User: A loop proline sits just ahead of a helix in the site I am studying on an archaeal metal-binding protein. The binder is an antibody Fv.

Target sequence: MYKDELIQVHHLLLCLMKFLLDNGAPQSYFEDYLALSISPHHIHKTKAEHKYAILALSSGISQVLAENSDLVPQTLFQRLRQLSIRAKKELR

Starting Fv: VH: EVQLVQSGAEVKKPGASVKVSCKASGYNSTSTMTHWVRQAPGQGLEWIGGILANYGLEFYRRKFQGRVTMTADTSTSTVYMELSSLRSEDTAVYYCARTPVGLADAFLYWGQGTLVTVSS VL: DVQVTQSPSSLSASVGDRVTITCRSSQSLLRKRGNNHLSWYLHKPGKAPQLLIYEASKRLSGVPDRFSGSGSGTDFTLTISSLQPEDFATYYCQQQGYLSKTFGQGTKVEIK

This is the structural model for those sequences.
């Protein structure tokens, strides 16, 4: 995956984190991601750094969805889970 | 260790706006949420909202939605809270606070507070 | 918004007394991992609030062991086992399990 595509995936997952936080997910689910201090706006950070950020962010999203299935409509839950799984598979 | 230093006291008229700053030292201001909390005279603590500055994400309590704006300048490690359409009941001490990683969203670091007085 | 209600609103006590403050949440603060998203703070006039307890029962490093937190779900307690002169203050609980980050109305602990 090219670096600009990784940054787009990172931004999409960040938007999902915002949505989950707005719907009552505790910030603590995302502590590993936040500790990296890497955002999609940091275009000068390396491809590997964005990849680490995406993995940590995906893990936080997956944990929210696994432990708080009532935060989102069921159809959206399935789509978000599929997106998280695909994102992990495409990181090489 | 983190220190949060806020801007000085403000006196405003009803209908005006106020912008309070919160500068962090000794900590990356973009890594965790910065919160704003106020206390009106004789009242308890009231959460206003928060910002994840490094990520450009803002979270506002519904009561303040439409009147509050939070912004950041990550180059100076400074977060701002602007409250518009001020009323006398907005007279309060305004605090910024930070949640470090590992404390389950608890507010560990606090600014010294900024008194905002709204009077006609 | 999730409401949290403290009891009592105020109390009078002497140095050496055992003090108990309760906090009740309108919704459970217990997550599936077994952690409770509730914190306790001490606040003195002219000072910033000070964190005492996080996750209902975990004492922050440097906080004296006379402070303890307990409870789970919707009902929580802060206990001061032997009140000291520096403990006369207003105490707040705060929920962090939901976005609103709601504080209780406060409990003022005054000298008798």
């Amino acid at each position: 995956m090219y670096k600009d595509e990784l940054i787009q995936v990172h931004h999409l997952l960040l938007c999902l984190m915002k949505f989950l936080l707005d719907n009552g997910a505790p910030q603590s689910y995302f502590e590993d991601y936040l500790a990296l201090s890497i955002s999609p706006h940091h275009i000068h950070k390396t491809k590997a750094e964005h990849k680490y950020a995406i993995l940590a962010l995906s893990s936080g999203i997956s944990q929210v969805l696994a432990e708080n299935s009532d935060l989102v409509p069921q159809t959206l839950f399935q789509r978000l889970r599929q997106l998280s799984i695909r994102a992990k598979k495409e990181l090489r | 260790e983190v220190q949060l230093v806020q801007s000085g006291a403000e006196v405003k008229k009803p209908g005006a706006s106020v912008k309070v700053s919160c500068k962090a030292s000794g900590y990356n201001s973009t890594s965790t949420m910065t919160h704003w909390v106020r206390q009106a005279p004789g009242q308890g603590l009231e959460w206003i909202g928060g910002i994840l500055a490094n990520y450009g994400l803002e979270f506002y309590r519904r009561k303040f939605q439409g009147r509050v704006t939070m912004t950041a300048d990550t180059s100076t490690s400074t977060v701002y809270m602007e409250l518009s359409s001020l009323r006398s009941e907005d007279t309060a001490v305004y605090y910024c606070a930070r949640t470090p990683v590992g404390l389950a969203d608890a507010f560990l670091y606090w600014g010294q507070g900024t008194l905002v007085t709204v009077s006609s | 918004d999730v409401q949290v209600t403290q009891s009592p609103s105020s109390l009078s006590a002497s140095v050496g007394d055992r003090v108990t403050i309760t906090c009740r949440s309108s919704q459970s603060l217990l997550r599936k991992r077994g952690n409770n998203h509730l914190s306790w703070y001490l606040h003195k006039p002219g000072k910033a609030p000070q964190l005492l307890i996080y996750e209902a029962s975990k004492r922050l490093s440097g906080v004296p062991d006379r402070f303890s937190g307990s409870g789970s779900g919707t009902d929580f307690t802060l206990t001061i086992s032997s009140l000291q002169p520096e403990d006369f203050a207003t105490y707040y609980c705060q929920q962090q399990g939901y976005l609103s980050k709601t504080f209780g109305q406060g409990t003022k602990v005054e000298i008798k």

How does the antibody sit around that proline?

Model: That is target Pro26, and light CDR1 lies against it. Heavy CDR3 meets the helix that follows, while heavy CDR2 reaches from target Leu14 and Lys18 to Ser39. Every structure and effect on binding here comes from computation rather than experiment. Numbering is sequential along each chain, and each design is compared with the parent sequence, meaning the best one so far.

User: Heavy Met33 rests against target Gln27. What does Met33→Tyr do?

Model: It is predicted to be deleterious. The complex cannot be modelled reliably, so it is only a guess that the rigid ring fits poorly where a flexible chain sits.

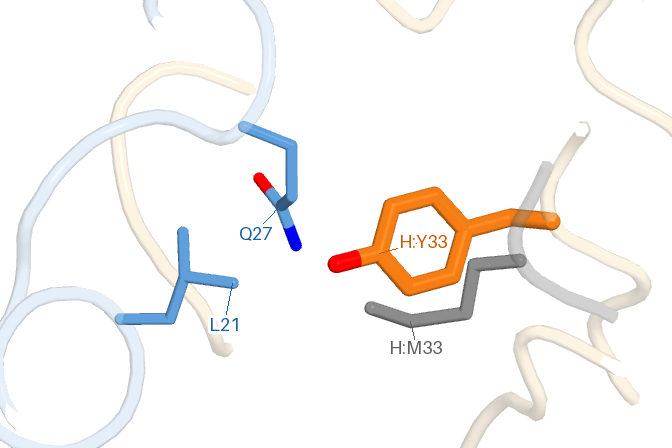
Heavy Met33→Tyr, with the old side chain in gray, the new one in orange, and target Leu21 and Gln27 in blue. The close-ups each come from a single predicted structure, whose polar contacts are dashed; the discussion ignores those that don't recur across predictions.

User: Heavy Asp105 touches target Gln27 and hydrogen-bonds to the backbone of Gln27 and Ser28. What about Asp105→His?

Model: The mutation is predicted to be neutral, and aspartate stays. Histidine contacts and hydrogen-bonds to target Gln27 and Glu31, and the antibody shifts. New interactions, including a salt bridge from light Lys32 to target Glu67, may offset those lost here and at heavy Met33 and light Arg33.

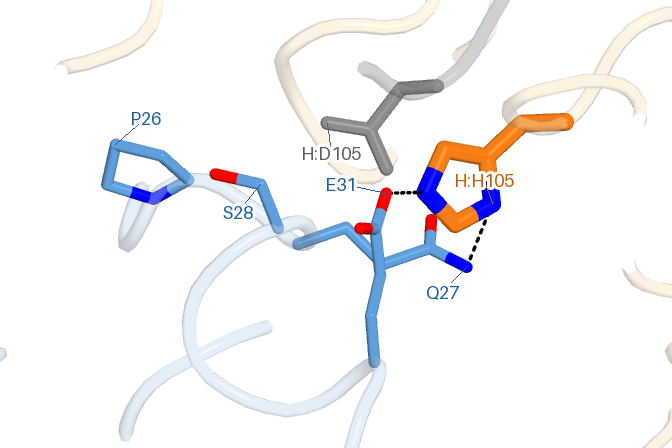
Heavy Asp105→His with target Pro26, Gln27, Ser28 and Glu31.

User: And heavy Phe59→Tyr? The phenylalanine lies across target Lys18, Leu21 and Asp22.

Model: This design is expected to be a weaker binder, and its placement is uncertain. The added hydroxyl may lack room or a polar partner against that helix.

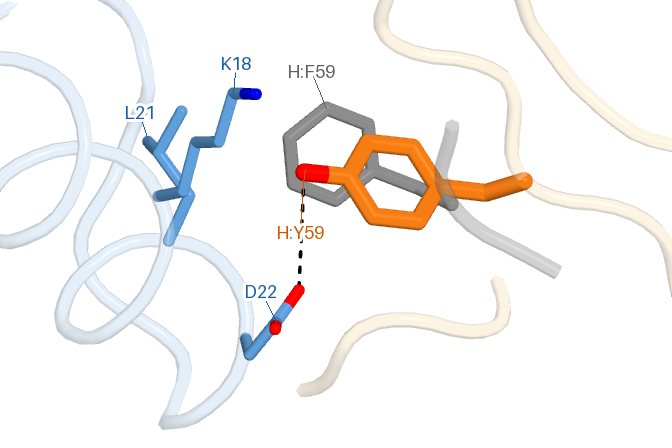
Heavy Phe59→Tyr beside target Lys18, Leu21 and Asp22.

User: Nearby, heavy Leu57 contacts target Leu14 and Lys18. How does Leu57→Val fare?

Model: The calculation disfavors it and gives no dependable structure. Valine is shorter and branches closer to the backbone, so it may fall short of the nonpolar surface that leucine reaches.

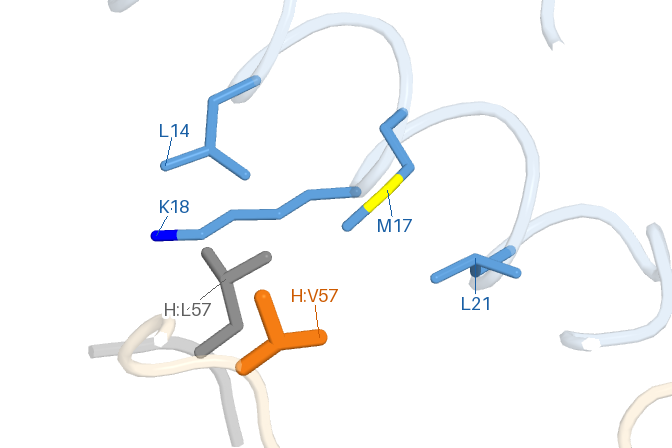
Heavy Leu57→Val with target Leu14, Met17, Lys18 and Leu21.

User: Heavy Tyr55 nestles among target Leu14, Tyr33, Leu34 and Ser39. What happens with Tyr55→Met?

Model: That is computed to be unfavorable. The new contacts cannot be read with confidence, but a slender methionine probably covers this broad patch less well than an aromatic ring.

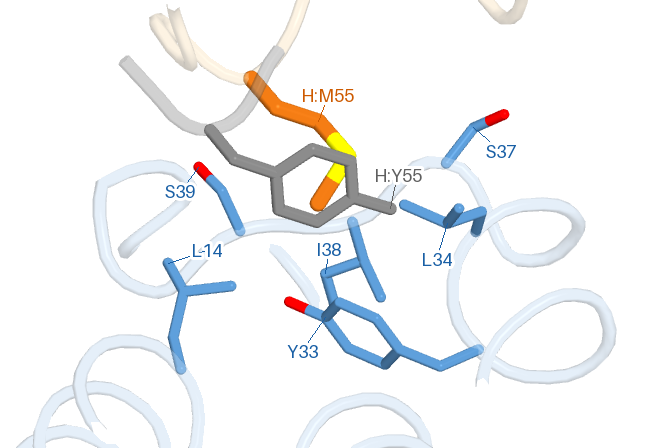
Heavy Tyr55→Met among target Leu14, Tyr33, Leu34 and Ser39.

User: Light His37 leans on target Pro26. What about His37→Tyr?

Model: This design is expected to be a stronger binder and becomes the parent sequence. Tyrosine keeps the proline contact and adds a hydrogen bond to target Ser28, although heavy Met33 stops packing against target Gln27. Aromatic rings sit well against proline, and the longer reach to the serine likely supplies the gain.

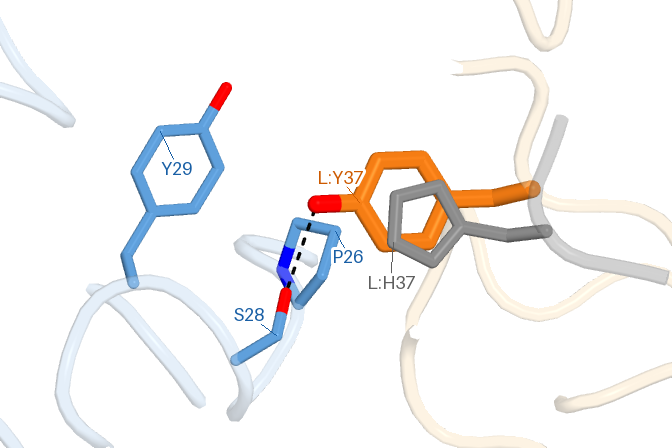
Light His37→Tyr with target Pro26, Ser28 and Tyr29.

User: Heavy Val101 touches target Glu31. What does Val101→Leu do?

Model: It is strongly favored by the calculation and is carried forward. Leucine still meets target Glu31 and also reaches Ala35, one helical turn along. Covering more nonpolar surface probably outweighs the loss of a hydrogen bond between light Arg31 and target Asn68.

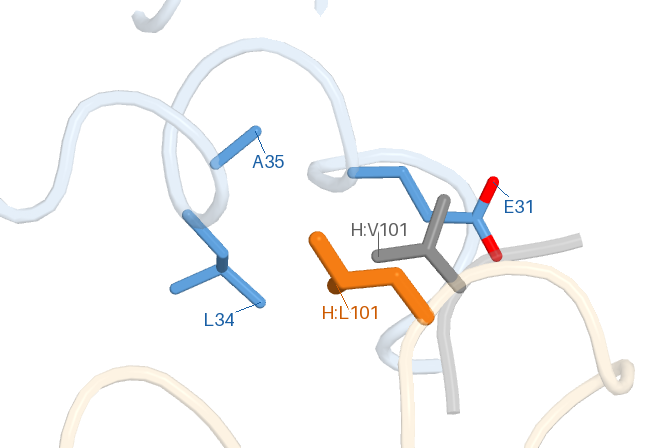
Heavy Val101→Leu beside target Glu31, Leu34 and Ala35.

User: Consider heavy Met33→Arg + Phe59→His + Leu101→Asn. The methionine's backbone now hydrogen-bonds to target Gln27, the phenylalanine covers target Lys18, Leu21 and Asp22, and the leucine spans target Glu31 and Ala35.

Model: The combination is predicted to be highly deleterious, with no trustworthy arrangement of the complex. Making three hydrophobic side chains polar plausibly undermines packing, though no single mutation can be blamed.

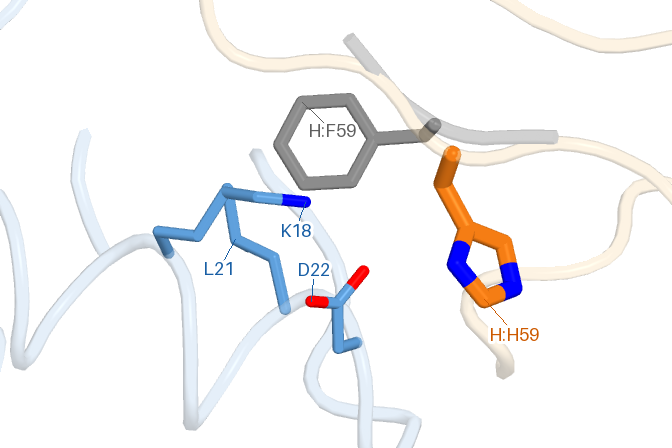
Heavy Phe59→His, overlaid on the parent's pose, with target Lys18, Leu21 and Asp22.

User: What about heavy Ser29→Arg + Asn54→Tyr + Ala104→Glu? The serine grazes target Ser37, the asparagine's backbone bonds to target Ser39, and the alanine brushes target Ser28 and Glu31.

Model: Together they are computed to be unfavorable. Arginine hydrogen-bonds to target Ser37 and the Ala35 backbone, while tyrosine lies against target Ser37 and His42 without the Ser39 bond. Glutamate bonds to target Ser28 but sits close to Glu31. Repulsion between those acids, or the lost backbone bond, may outweigh the additions.

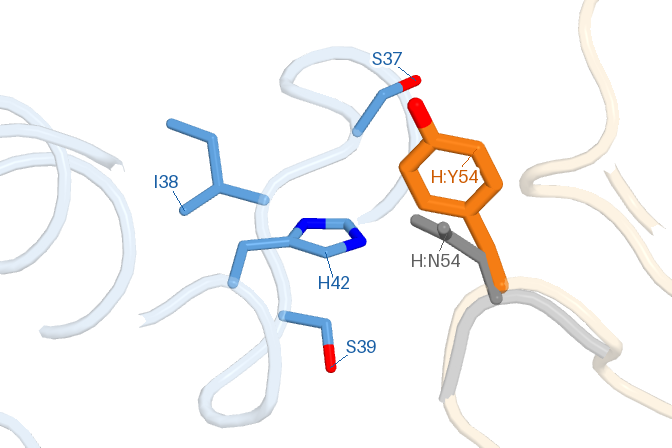
Heavy Asn54→Tyr with target Ser37, Ile38, Ser39 and His42.

User: Take heavy Leu101→Asn + heavy Leu103→Asn + light Tyr98→Arg. The first leucine covers target Glu31 and Ala35, the second just reaches that glutamate, and the tyrosine skims target Gly24.

Model: A much weaker binder is expected. Heavy Asn101 holds no consistent contact, heavy Asn103 remains marginal, and heavy Ser31 and Met33 lose interactions, although light Arg98 forms a salt bridge with target Asp70. Lost packing at heavy position 101 is a plausible cause, but this design does not isolate it.

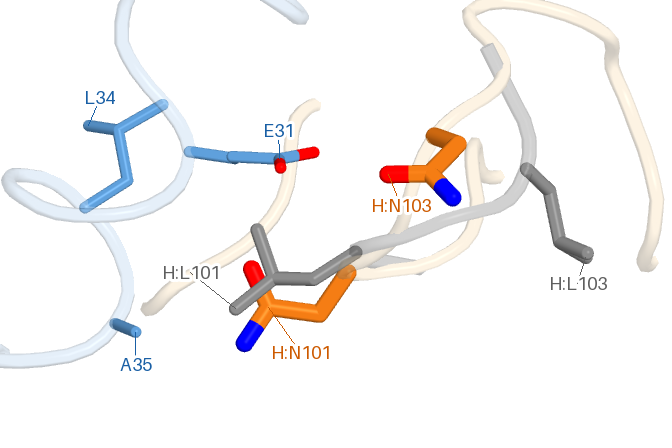
Heavy Leu101→Asn + Leu103→Asn with target Glu31, Leu34 and Ala35.

User: Heavy Met33 bonds to target Gln27 through its own backbone. How does Met33→Ser compare?

Model: The calculation strongly disfavors it. Serine hydrogen-bonds to target Gln27 as well, but heavy Ser31, Leu57 and Phe59 lose their packing against target Ser37, Leu14 and Lys18, respectively. Since tyrosine also fares poorly here, methionine's size and flexibility may help seat the neighboring loops.

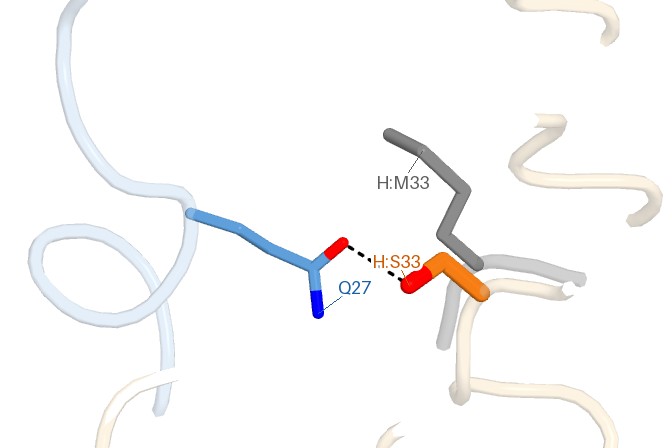
Heavy Met33→Ser next to target Gln27.

User: Heavy Asn28 has no persistent contact with the target. What about Asn28→Thr?

Model: It is predicted to be neutral and is not kept. Threonine does not engage the target either, which likely explains the indifference.

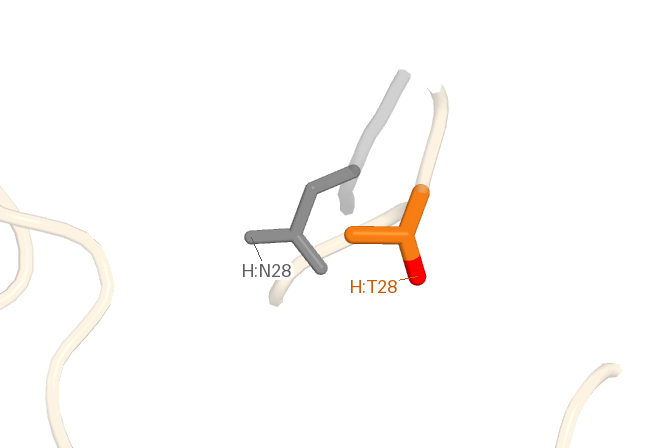
Heavy Asn28→Thr, with no target residue near enough to draw.

User: And heavy Asp105→Glu? The aspartate now rests on target Pro26 and Gln27 while bonding to the backbone of Gln27 and Ser28.

Model: This one is computed to be unfavorable. Glutamate keeps the packing and the bond to target Gln27, but not the bond to Ser28, and heavy Met33 loses its backbone bond. The longer chain probably fits the start of the helix less well. Histidine gives up the backbone bonds without a predicted cost, perhaps because its shifted pose compensates.

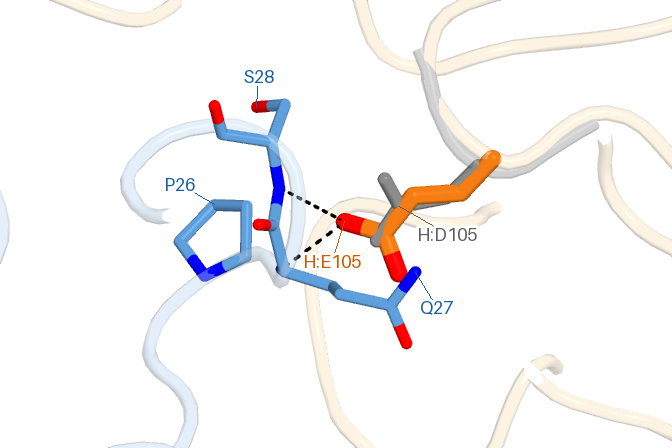
Heavy Asp105→Glu with target Pro26, Gln27 and Ser28.

User: What of heavy Thr32→Leu + heavy Leu57→Pro + light Tyr98→Asn? The threonine and tyrosine lightly touch target Gln27 and Gly24, respectively, and the leucine contacts target Leu14 and Lys18.

Model: The set is predicted to be severely deleterious, and no reliable binding geometry emerges. Proline could distort heavy CDR2 as well as remove leucine's packing, but the other mutations may contribute.

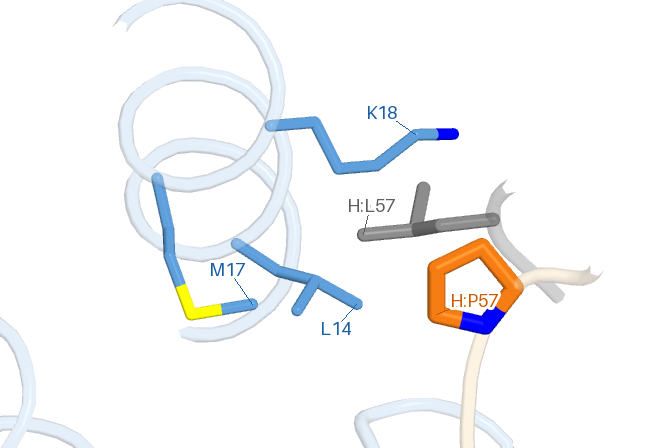
Heavy Leu57→Pro beside target Leu14, Met17 and Lys18.

User: How about light Arg33→Asn + Asn35→Lys + Gln96→Val? The arginine lies on target Tyr29 and hydrogen-bonds to Gln63, light Asn35 has no stable contact, and light Gln96 grazes target Pro26.

Model: The set is predicted to be beneficial, and all three enter the parent sequence. Light Asn33 keeps only the target Tyr29 contact, while the lysine and valine stay peripheral. Nearby, light Arg31 gains a salt bridge to target Glu67 and a hydrogen bond to the Gly24 backbone, and the backbone of light Lys32 bonds to that same glutamate. Light CDR1 may be better seated, though the credit cannot be divided.

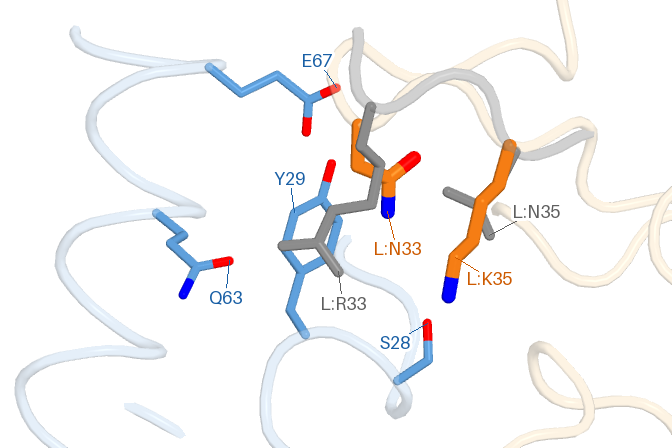
Light Arg33→Asn + Asn35→Lys with target Ser28, Tyr29, Gln63 and Glu67.

User: Heavy Gly56 makes no lasting target contact. What does Gly56→His do?

Model: The calculation neither favors nor disfavors it, so glycine stays. Histidine touches and hydrogen-bonds to target His41, but that may only repay the cost of displacing water or replacing a flexible glycine.

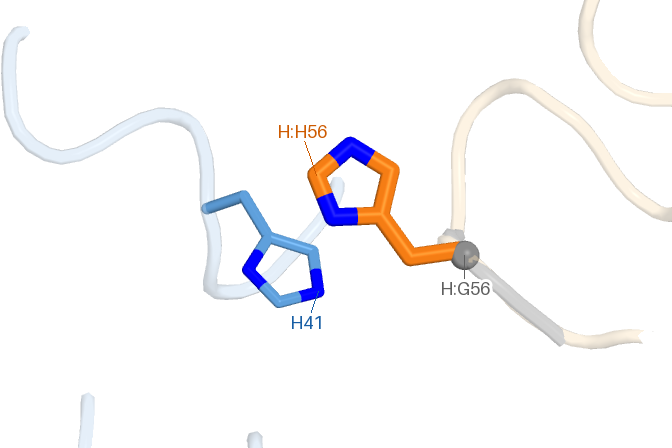
Heavy Gly56→His next to target His41.

User: Light Tyr37 lies on target Pro26 and bonds to Ser28. What about Tyr37→Leu?

Model: This design is expected to be a far weaker binder. Leucine still touches the proline, but the bond to target Ser28 disappears, as do the salt bridge and backbone bond from light Arg31 and Lys32 to target Glu67. With histidine also ranking below tyrosine, the position seems to need both a ring and a far-reaching polar tip.

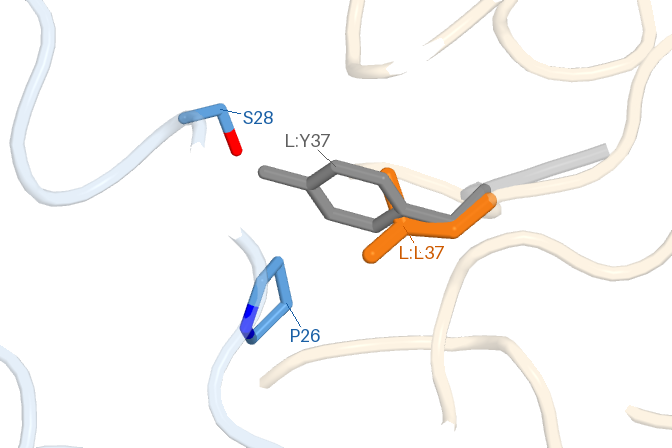
Light Tyr37→Leu with target Pro26 and Ser28.

User: Heavy Ala104 brushes target Ser28 and Glu31. What happens with Ala104→Gly?

Model: It is predicted to be neutral, and alanine is retained. Glycine loses those faint contacts, which suggests that the methyl group contributes little.

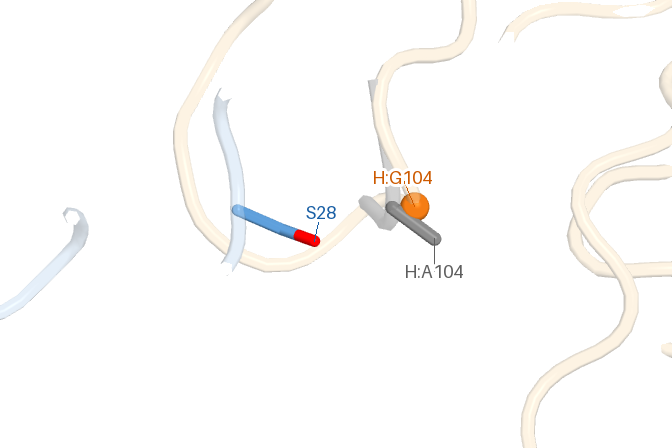
Heavy Ala104→Gly near target Ser28.

User: Which design ranks best overall?

Model: It combines heavy Val101→Leu with light Arg33→Asn + Asn35→Lys + His37→Tyr + Gln96→Val. It is expected to be a much stronger binder than the start, and its interface is modelled with confidence.

Final Fv: VH: EVQLVQSGAEVKKPGASVKVSCKASGYNSTSTMTHWVRQAPGQGLEWIGGILANYGLEFYRRKFQGRVTMTADTSTSTVYMELSSLRSEDTAVYYCARTPLGLADAFLYWGQGTLVTVSS VL: DVQVTQSPSSLSASVGDRVTITCRSSQSLLRKNGKNYLSWYLHKPGKAPQLLIYEASKRLSGVPDRFSGSGSGTDFTLTISSLQPEDFATYYCQQVGYLSKTFGQGTKVEIK

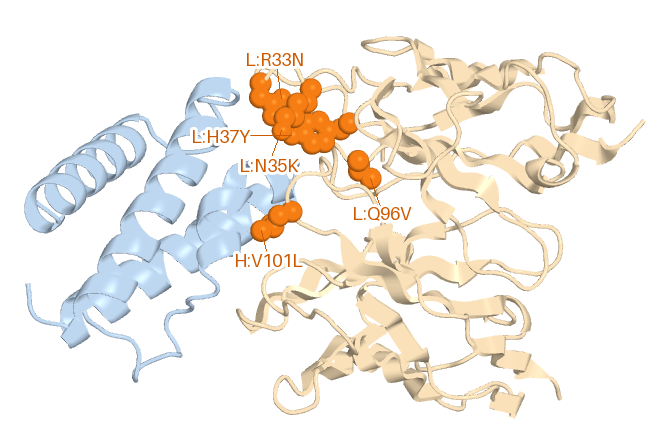
The whole final complex, with the target in pale blue, the binder in pale orange and the side chains that differ from the start as orange spheres.

User: So what does this target want from a binder?

Model: The predictions favor closely fitted hydrophobic side chains along its helices. Leucine at heavy 101 spans target Glu31 and Ala35, while heavy Tyr55, Leu57 and Phe59 cover the surface around target Leu14, Lys18, Leu21 and Leu34. Methionine is preferred at heavy 33, possibly as support for the loops.

Around target Pro26, they favor tyrosine at light 37, pairing ring packing with a hydrogen bond to target Ser28. The short aspartate at heavy 105 suits the backbone of target Gln27 and Ser28, although histidine ranks similarly in a shifted pose. Light Arg31 and Lys32 complete the interface at target Glu67.

The predictions argue against shortening the hydrophobic contact residues or making them polar, lengthening heavy Asp105 to glutamate and, more tentatively, placing an acid beside target Glu31. Heavy positions 28, 56 and 104 each tolerate a substitution without a predicted gain, even where it adds a hydrogen bond.